Student: How does the starting nanobody sit on its target, a DUF551 domain-containing protein from Cronobacter sakazakii?

Target: MEWIKCSERMPPDETPVLVNFNGEPRIGEIRWDHPTNEESYQSFRYWDCPYNDGQSWEVFDITHWMPLPAMPAE

Starting nanobody: QVQLVETGGGLVQAGGSLRLSCAASGRTSNRYAIAWFRQAPGTEREFVALIVLRRHAYYADSVKGRFVISRDNDKNMAYLQMNSLKSEDTAIYYCGAERRRRLTRPPKDFEGDYWGQGTQVTVSS

Co-folded model of the target and the binder:
């Protein structure tokens, strides 16, 4: 398995993948934020960890990703 | 639990600058949106600035071009650089932190999970 450069292709939206954050593997999903205000705030992309104690990251903080491995078979 | 403490307030002449700091006792990370609000006597608390993640900043019209919000997640700090201060900027300034929802909401809907005690800014002519 090889790391995929975000500059070459991004994973599908809202799909948990492995990301390389400062040399540490994390779980992240790429998402859109579409601010919901009267002023036309610009939409932006960001990385979100879907788990309770997870973080969010700027799109540029993650340069590589890969699909999560399949769960082990019985 | 997060505790927020504002510092950097004081007396400054009109046209001057101040930098406010908001220190968090726990790690707030990009999981939290950070905002500054202010309140002058006899008025309601007023939105000043909001930062989502590290680079998505939003400002009240009254401060655009004069104030800059920023944050440093490694130090658990947020900042408000206030330039070209006017007497109308005199108020108690509060920082607040609110756990991010998936979509950024309008500043009027910022409820704040945590608030600081405030720091006084007084602008003299």
């Amino acid at each position: 398995m090889e790391w995929i450069k975000c500059s070459e292709r991004m994973p599908p939206d809202e799909t948990p993948v492995l990301v390389n954050f400062n040399g540490e593997p994390r779980i992240g999903e790429i998402r859109w934020d579409h601010p919901t205000n009267e002023e036309s705030y610009q939409s932006f992309r960001y990385w979100d960890c879907p788990y309770n104690d997870g973080q969010s990251w700027e799109v540029f903080d993650i340069t590589h990703w890969m699909p999560l491995p399949a769960m082990p078979a019985e | 639990q997060v505790q927020l403490v504002e510092t950097g307030g004081g007396l400054v002449q009109a046209g001057g600058s101040l930098r406010l700091s908001c220190a968090a006792s726990g790690r707030t990370s990009n999981r939290y949106a950070i905002a500054w609000f202010r309140q002058a006597p006899g008025t309601e608390r007023e939105f000043v600035a909001l930062i989502v993640l590290r680079r998505h900043a939003y400002y009240a019209d009254s401060v655009k071009g004069r104030f800059v919000i920023s944050r440093d997640n490694d130090k658990n700090m947020a900042y408000l650089q206030m330039n070209s201060l006017k007497s109308e900027d005199t108020a108690i300034y509060y920082c607040g932190a609110e756990r991010r929802r998936r979509l950024t909401r309008p500043p009027k809907d910022f409820e704040g999970d945590y608030w600081g005690q405030g720091t006084q800014v007084t602008v003299s002519s």

Tutor: In CDR2, Leu53 lies against target Phe44, Tyr46, Ser56 and Glu58, while Arg54, Arg55 and His56 hydrogen-bond to that glutamate. CDR3 runs along target Asp33 through Glu38. Numbering is sequential along each chain, and residues are the binder's unless marked as the target's. All structures and outcomes here are computed predictions, not measurements. Each step mutates the template, the best design so far.

Student: What do p.Thr104Ile and p.Pro106Val do?

Tutor: They are predicted to impair binding. Thr104 hydrogen-bonds to target Asp33 and Thr36, whereas isoleucine, lacking a hydroxyl, only grazes them. Residue 106 leaves target Thr36 and Asn37 for Tyr41. The lost hydrogen bonds may explain the setback.

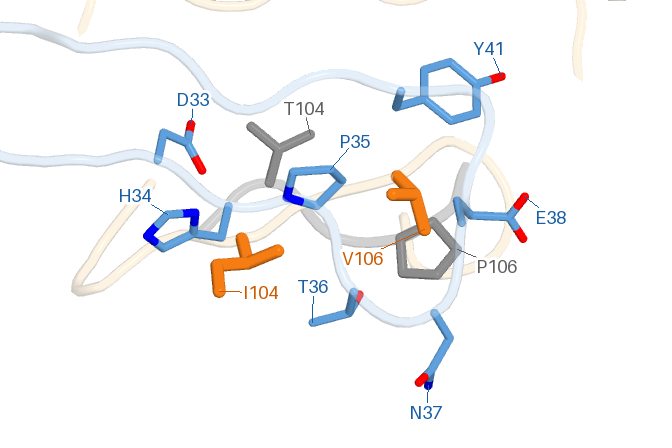
Mutations p.Thr104Ile and p.Pro106Val near target Asp33, Thr36 and Tyr41, with old side chains gray, new ones orange and target residues blue. Dashes in these pictures mark polar contacts in a single prediction; the description keeps to bonds found in a majority of the models.

Student: What about p.Asn30Val with p.Lys108Tyr?

Tutor: This step is predicted to be severely damaging, and the nanobody cannot be placed reliably. Asn30 has little contact to lose, so removing the salt bridge from Lys108 to target Glu38 is the likelier cause.

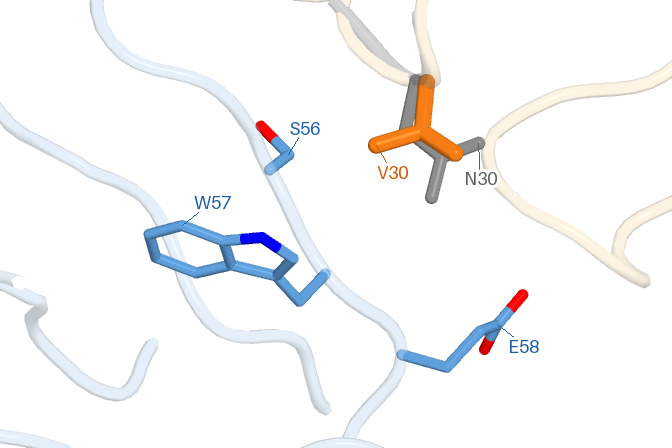
Mutation p.Asn30Val, overlaid on the earlier pose, near target Ser56, Trp57 and Glu58.

Student: And p.Tyr58Gln with p.Arg105Tyr?

Tutor: The calculation strongly disfavors them and gives no trustworthy arrangement. In the template, Tyr58 rests against target Tyr41, while Arg105 merely brushes target Thr36. Losing the aromatic pairing is a plausible reason.

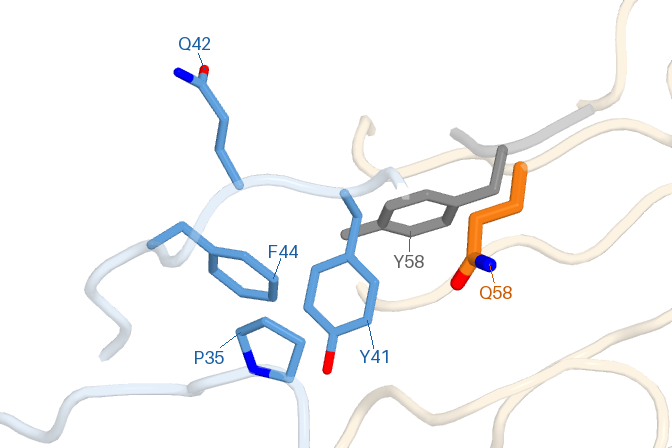
Mutation p.Tyr58Gln near target Tyr41 and Phe44.

Student: How do p.Arg54Pro and p.Arg102Ala fare?

Tutor: They are predicted to destabilize the complex. Proline, with neither a backbone NH nor a charge, loses the hydrogen bond to target Glu58 and the salt bridge to target Asp61. Ala102 gives up a backbone hydrogen bond to target Tyr46. Either mutation could be responsible.

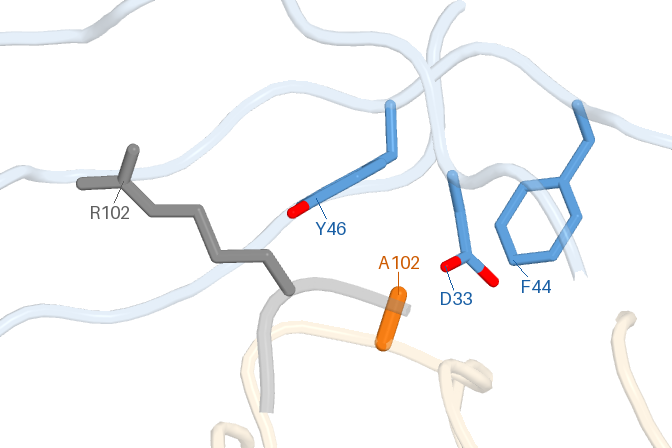
Mutation p.Arg102Ala near target Asp33 and Tyr46, with the old binder overlaid on the new pose.

Student: What happens with p.Arg55Ile and p.Leu103Gly?

Tutor: They are predicted to improve binding, and both enter the template. Ile55 keeps arginine's backbone hydrogen bond to target Glu58 and its packing against target Glu58 and Phe60, where a compact hydrophobic group may suit the ring. Gly103 gives up leucine's packing against target Asp33 and His34. The contacts do not clearly explain the gain.

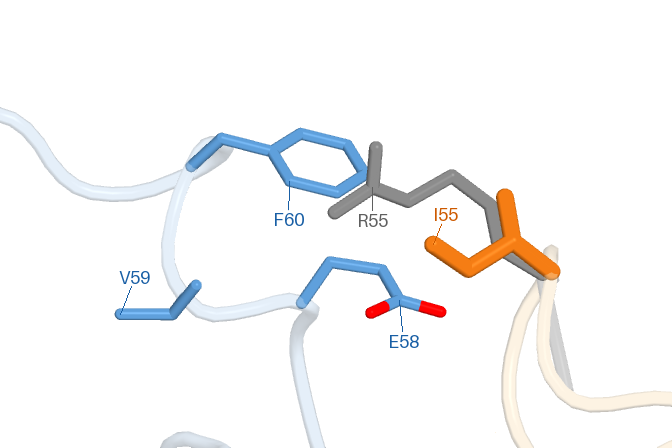
Mutation p.Arg55Ile near target Glu58 and Phe60.

Student: On that template, what do p.Leu53Phe and p.Thr104Ile do?

Tutor: They are predicted to be very harmful, leaving no dependable binding mode. Phenylalanine may be too bulky for leucine's place beside target Phe44 and Tyr46, and isoleucine again removes the hydroxyl that bonds to target Asp33.

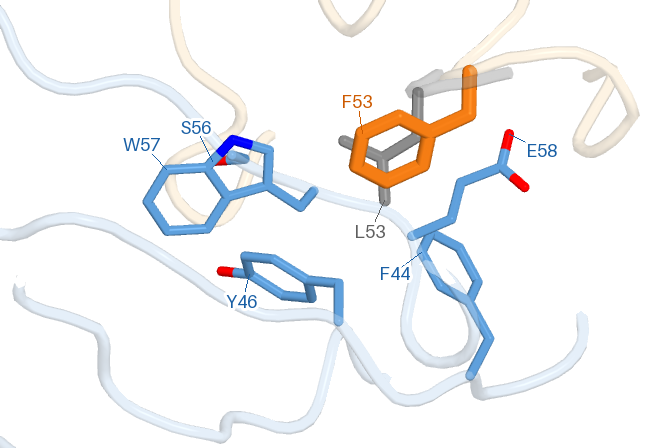
Mutation p.Leu53Phe near target Phe44, Tyr46 and Glu58.

Student: How about p.Tyr58Asp with p.Arg99Glu?

Tutor: This step is disfavored by the calculation. Asp58 trades contact with target Tyr41 for a hydrogen bond to target Ser40. Arg99 only skims target Asn52, and Glu99 finds no lasting partner. Added negative charge probably suits this acidic surface poorly.

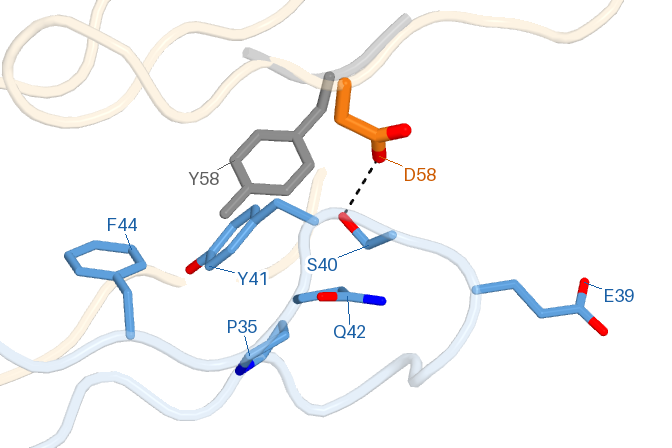
Mutation p.Tyr58Asp near target Ser40 and Tyr41.

Student: And p.Ile55Val with p.Gly103Leu?

Tutor: They are predicted to be tolerated, with no gain, so the template stays. Val55 makes the same contacts as isoleucine. Leu103 adds a backbone hydrogen bond to target Asp33 and leans on target Tyr46, but Arg100 loses its contacts with both, perhaps cancelling any benefit.

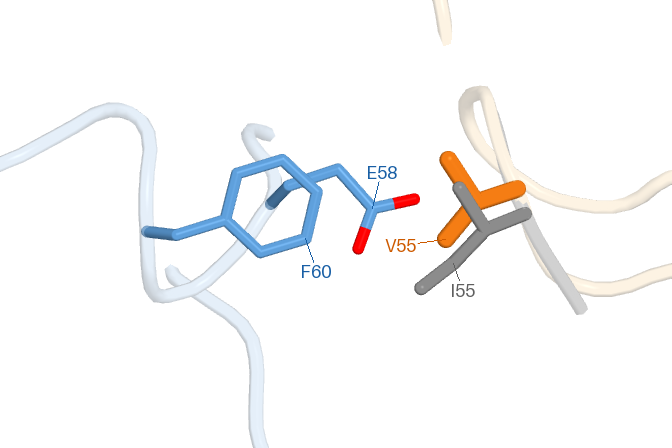
Mutation p.Ile55Val near target Glu58 and Phe60.

Student: What follows from p.Leu53Lys and p.Arg102Gln?

Tutor: They are predicted to destabilize the complex greatly, and its geometry becomes uncertain. Lysine brings a charge into leucine's partly aromatic site. Glutamine cannot keep the salt bridges that Arg102 makes in this template with target Glu29 and Asp48. Both could hurt.

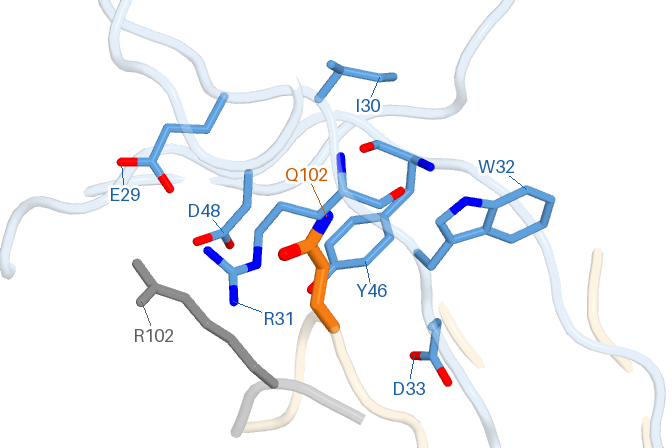
Mutation p.Arg102Gln, overlaid on the earlier pose, near target Glu29, Arg31 and Asp48.

Student: What about p.Arg54His with p.Tyr58Val?

Tutor: The pair is predicted to impair binding sharply. His54 keeps the backbone bond to target Glu58 but loses target Phe60 and the salt bridge to target Asp61. Val58 still meets target Tyr41, though presumably with less surface than a ring offers.

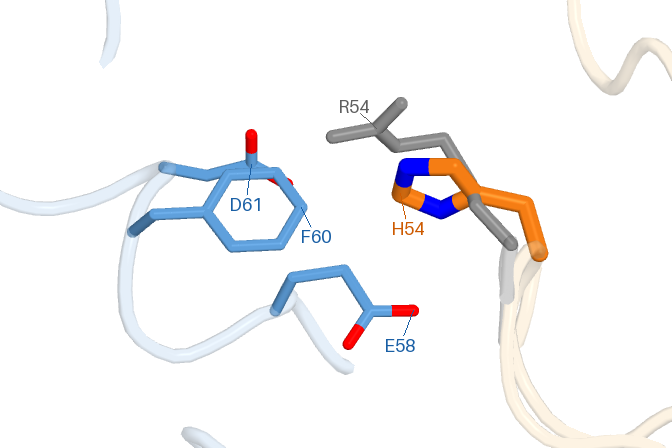
Mutation p.Arg54His near target Glu58, Phe60 and Asp61.

Student: How do p.Arg31Ser and p.Arg99Ser compare with the template?

Tutor: They are predicted to be harmless, though neither is kept. Both serines lack stable contacts, and the salt bridge from binder Arg31 to target Asp48 disappears. The nanobody shifts, bringing Tyr32 against target Asp33, Tyr46 and Ser56, which may compensate.

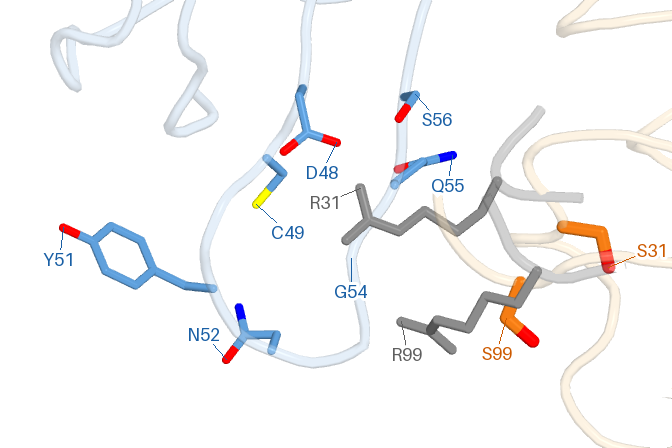
Mutations p.Arg31Ser and p.Arg99Ser near target Asp48 and Asn52.

Student: And p.Ile55Trp with p.Thr104Ser?

Tutor: This step is predicted to be highly damaging. Trp55 retains isoleucine's contacts, while Ser104 swaps threonine's hydrogen bonds to target Asp33 for one to the backbone of target His34. Threonine's methyl may help position the loop, but tryptophan's bulk could equally be the problem.

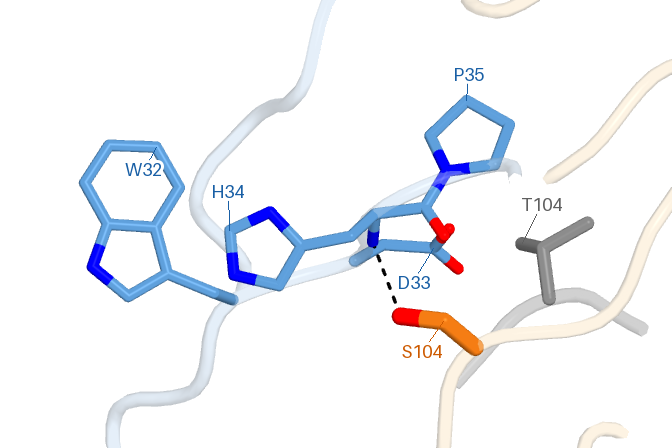
Mutation p.Thr104Ser near target Asp33 and His34, with the old binder overlaid on the new pose.

Student: What do p.Arg31Asn and p.Ile55Thr do?

Tutor: The calculation neither favors nor disfavors them, so the template stands. Asn31 exchanges the salt bridge to target Asp48 for a hydrogen bond to the backbone of target Gln55. Thr55, branched like isoleucine, preserves the packing and adds a hydrogen bond to target Glu58.

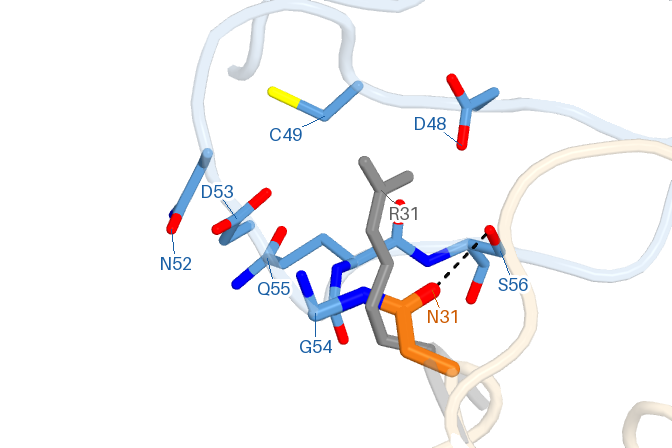
Mutation p.Arg31Asn near target Asp48, Gly54 and Gln55.

Student: How about p.Arg100Lys with p.Pro107Leu?

Tutor: They are predicted to be tolerated, but are not carried forward. The nanobody repositions, and the salt bridge from residue 100 moves from target Asp33 to Asp48. Leu107 loses proline's contact with target Tyr41. A positive charge at 100 seems able to use either acidic partner.

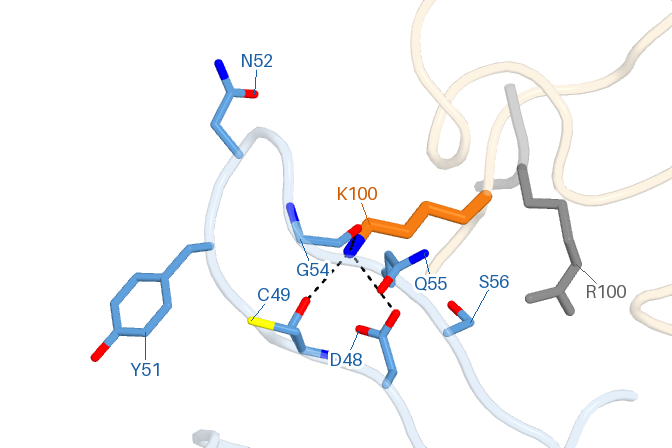
Mutation p.Arg100Lys near target Asp48, Cys49 and Gly54.

Student: And p.Asn30Ser with p.Arg99Asn?

Tutor: These are predicted to be harmless, and the template is unchanged. Ser30 preserves asparagine's hydrogen bond to the backbone of target Ser56, so a small polar group appears sufficient. Asn99 has no stable partner, but arginine contributes little contact here anyway.

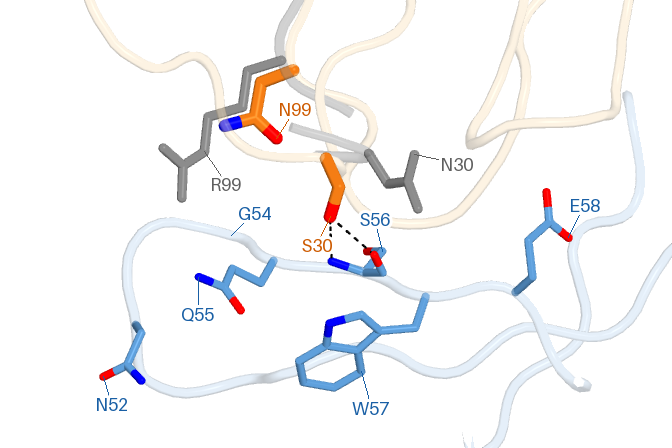
Mutations p.Asn30Ser and p.Arg99Asn near target Asn52 and Ser56.

Student: What happens with p.Leu53Gly and p.Arg102Ser?

Tutor: They are heavily disfavored by the calculation, with no credible placement of the nanobody. Glycine removes the side chain lying against target Phe44 and Tyr46, and serine removes the charge paired with target Glu29 and Asp48. Two loops probably lose their hold together.

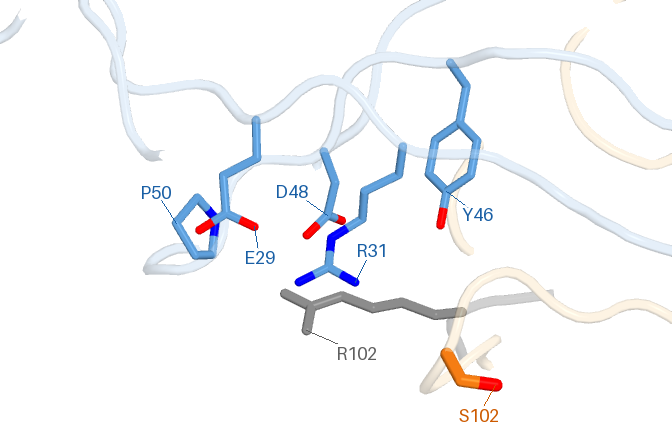
Mutation p.Arg102Ser near target Glu29, Arg31 and Asp48.

Student: How do p.Val52Arg and p.Arg54Leu fare?

Tutor: They are predicted to be tolerated, without replacing the template. Leu54 loses the salt bridge to target Asp61, while Arg52 forms one with target Asp33, which valine scarcely reaches. One bridge may offset the other. Thr104 also loses its hydrogen bonds to target Asp33, so those appear replaceable.

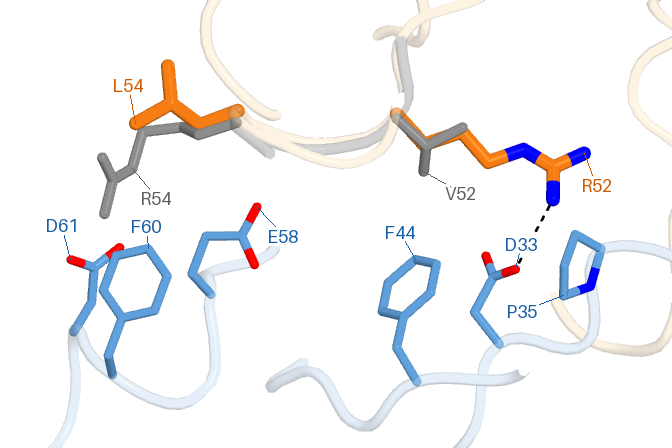
Mutations p.Val52Arg and p.Arg54Leu near target Asp33, Glu58 and Asp61.

Student: What about p.Pro106Val with p.Gly112Ile?

Tutor: This step is predicted to be advantageous, and both mutations join the template. Where proline only grazes target Thr36, Val106 makes a backbone hydrogen bond to target Asn37 and rests against target Glu38. Arg27 gains a salt bridge to target Asp53, though Arg100 loses its bridge to target Asp33. Freeing the backbone from proline's ring may help. Residue 112 has no lasting target contact before or after, but could act indirectly.

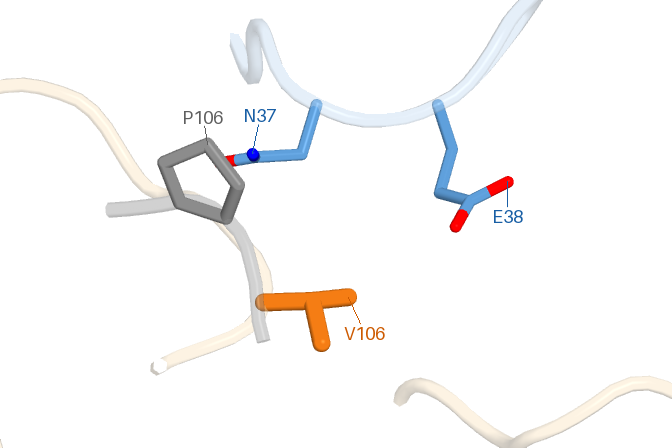
Mutation p.Pro106Val near target Asn37 and Glu38, with the old binder overlaid on the new pose.

Student: And p.Leu53Val with p.Arg54Ile?

Tutor: They are predicted to be very harmful. Val53 keeps leucine's partners and adds target Trp57, so its contacts reveal no obvious defect. Ile54 loses target Phe60 and the bridge to target Asp61, with no new bridge in exchange. Arg100 also approaches target Arg31, possibly adding repulsion.

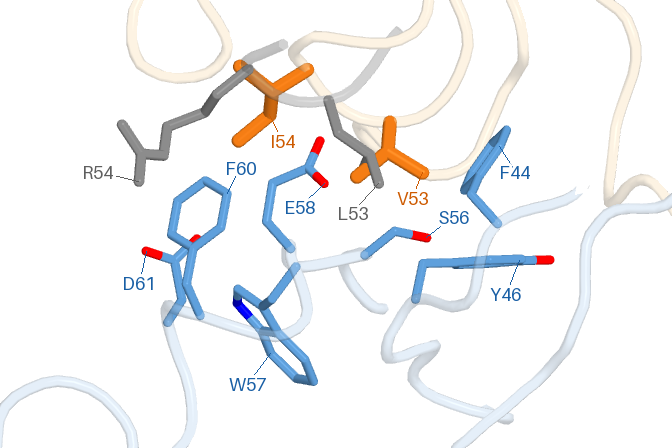
Mutations p.Leu53Val and p.Arg54Ile near target Tyr46, Glu58 and Asp61.

Student: Which design comes out best overall?

Tutor: The one carrying p.Arg55Ile, p.Leu103Gly, p.Pro106Val and p.Gly112Ile. The calculation strongly favors it over the start, with moderate confidence in its interface. The mutations arrive in pairs, so none earns individual credit.

Final nanobody: QVQLVETGGGLVQAGGSLRLSCAASGRTSNRYAIAWFRQAPGTEREFVALIVLRIHAYYADSVKGRFVISRDNDKNMAYLQMNSLKSEDTAIYYCGAERRRRGTRVPKDFEIDYWGQGTQVTVSS

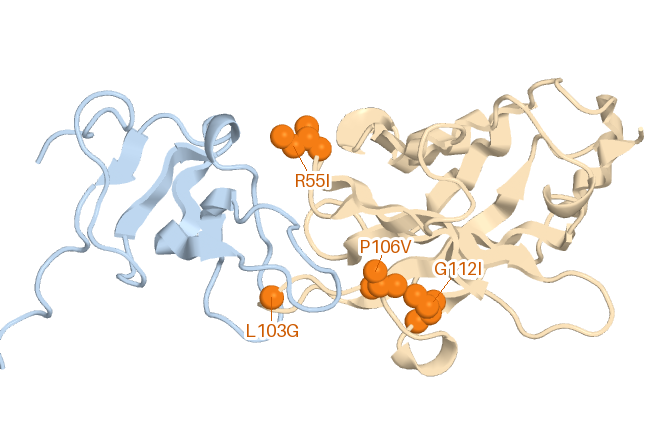
The final complex, with the target pale blue, the binder pale orange and side chains that differ from the start as orange spheres.

Student: What does this target want from a binder?

Tutor: The predictions favor a CDR2 anchored on target Glu58 through His56 and the backbone of residues 54 and 55. They favor leucine at 53 against target Tyr46, arginine at 54 reaching target Asp61, and tyrosine at 58 against target Tyr41. Position 55, beside target Phe60, suits a compact branched residue: isoleucine, valine or threonine.

In CDR3, they favor Val106 beside target Asn37 and Glu38 when paired with Ile112, though not in the earlier pairing with Ile104. Positive side chains complement the acidic surface: in the final design, Arg27 and Arg99 pair with target Asp53, and Arg100 with target Asp48. Still, positions 30, 31 and 99 accept small polar residues in the earlier template.

With the caution that every mutation has a partner, the predictions argue against replacing Leu53, Tyr58, Arg102 or Thr104, adding acidic residues at 58 and 99, or removing Arg54 without a compensating salt bridge.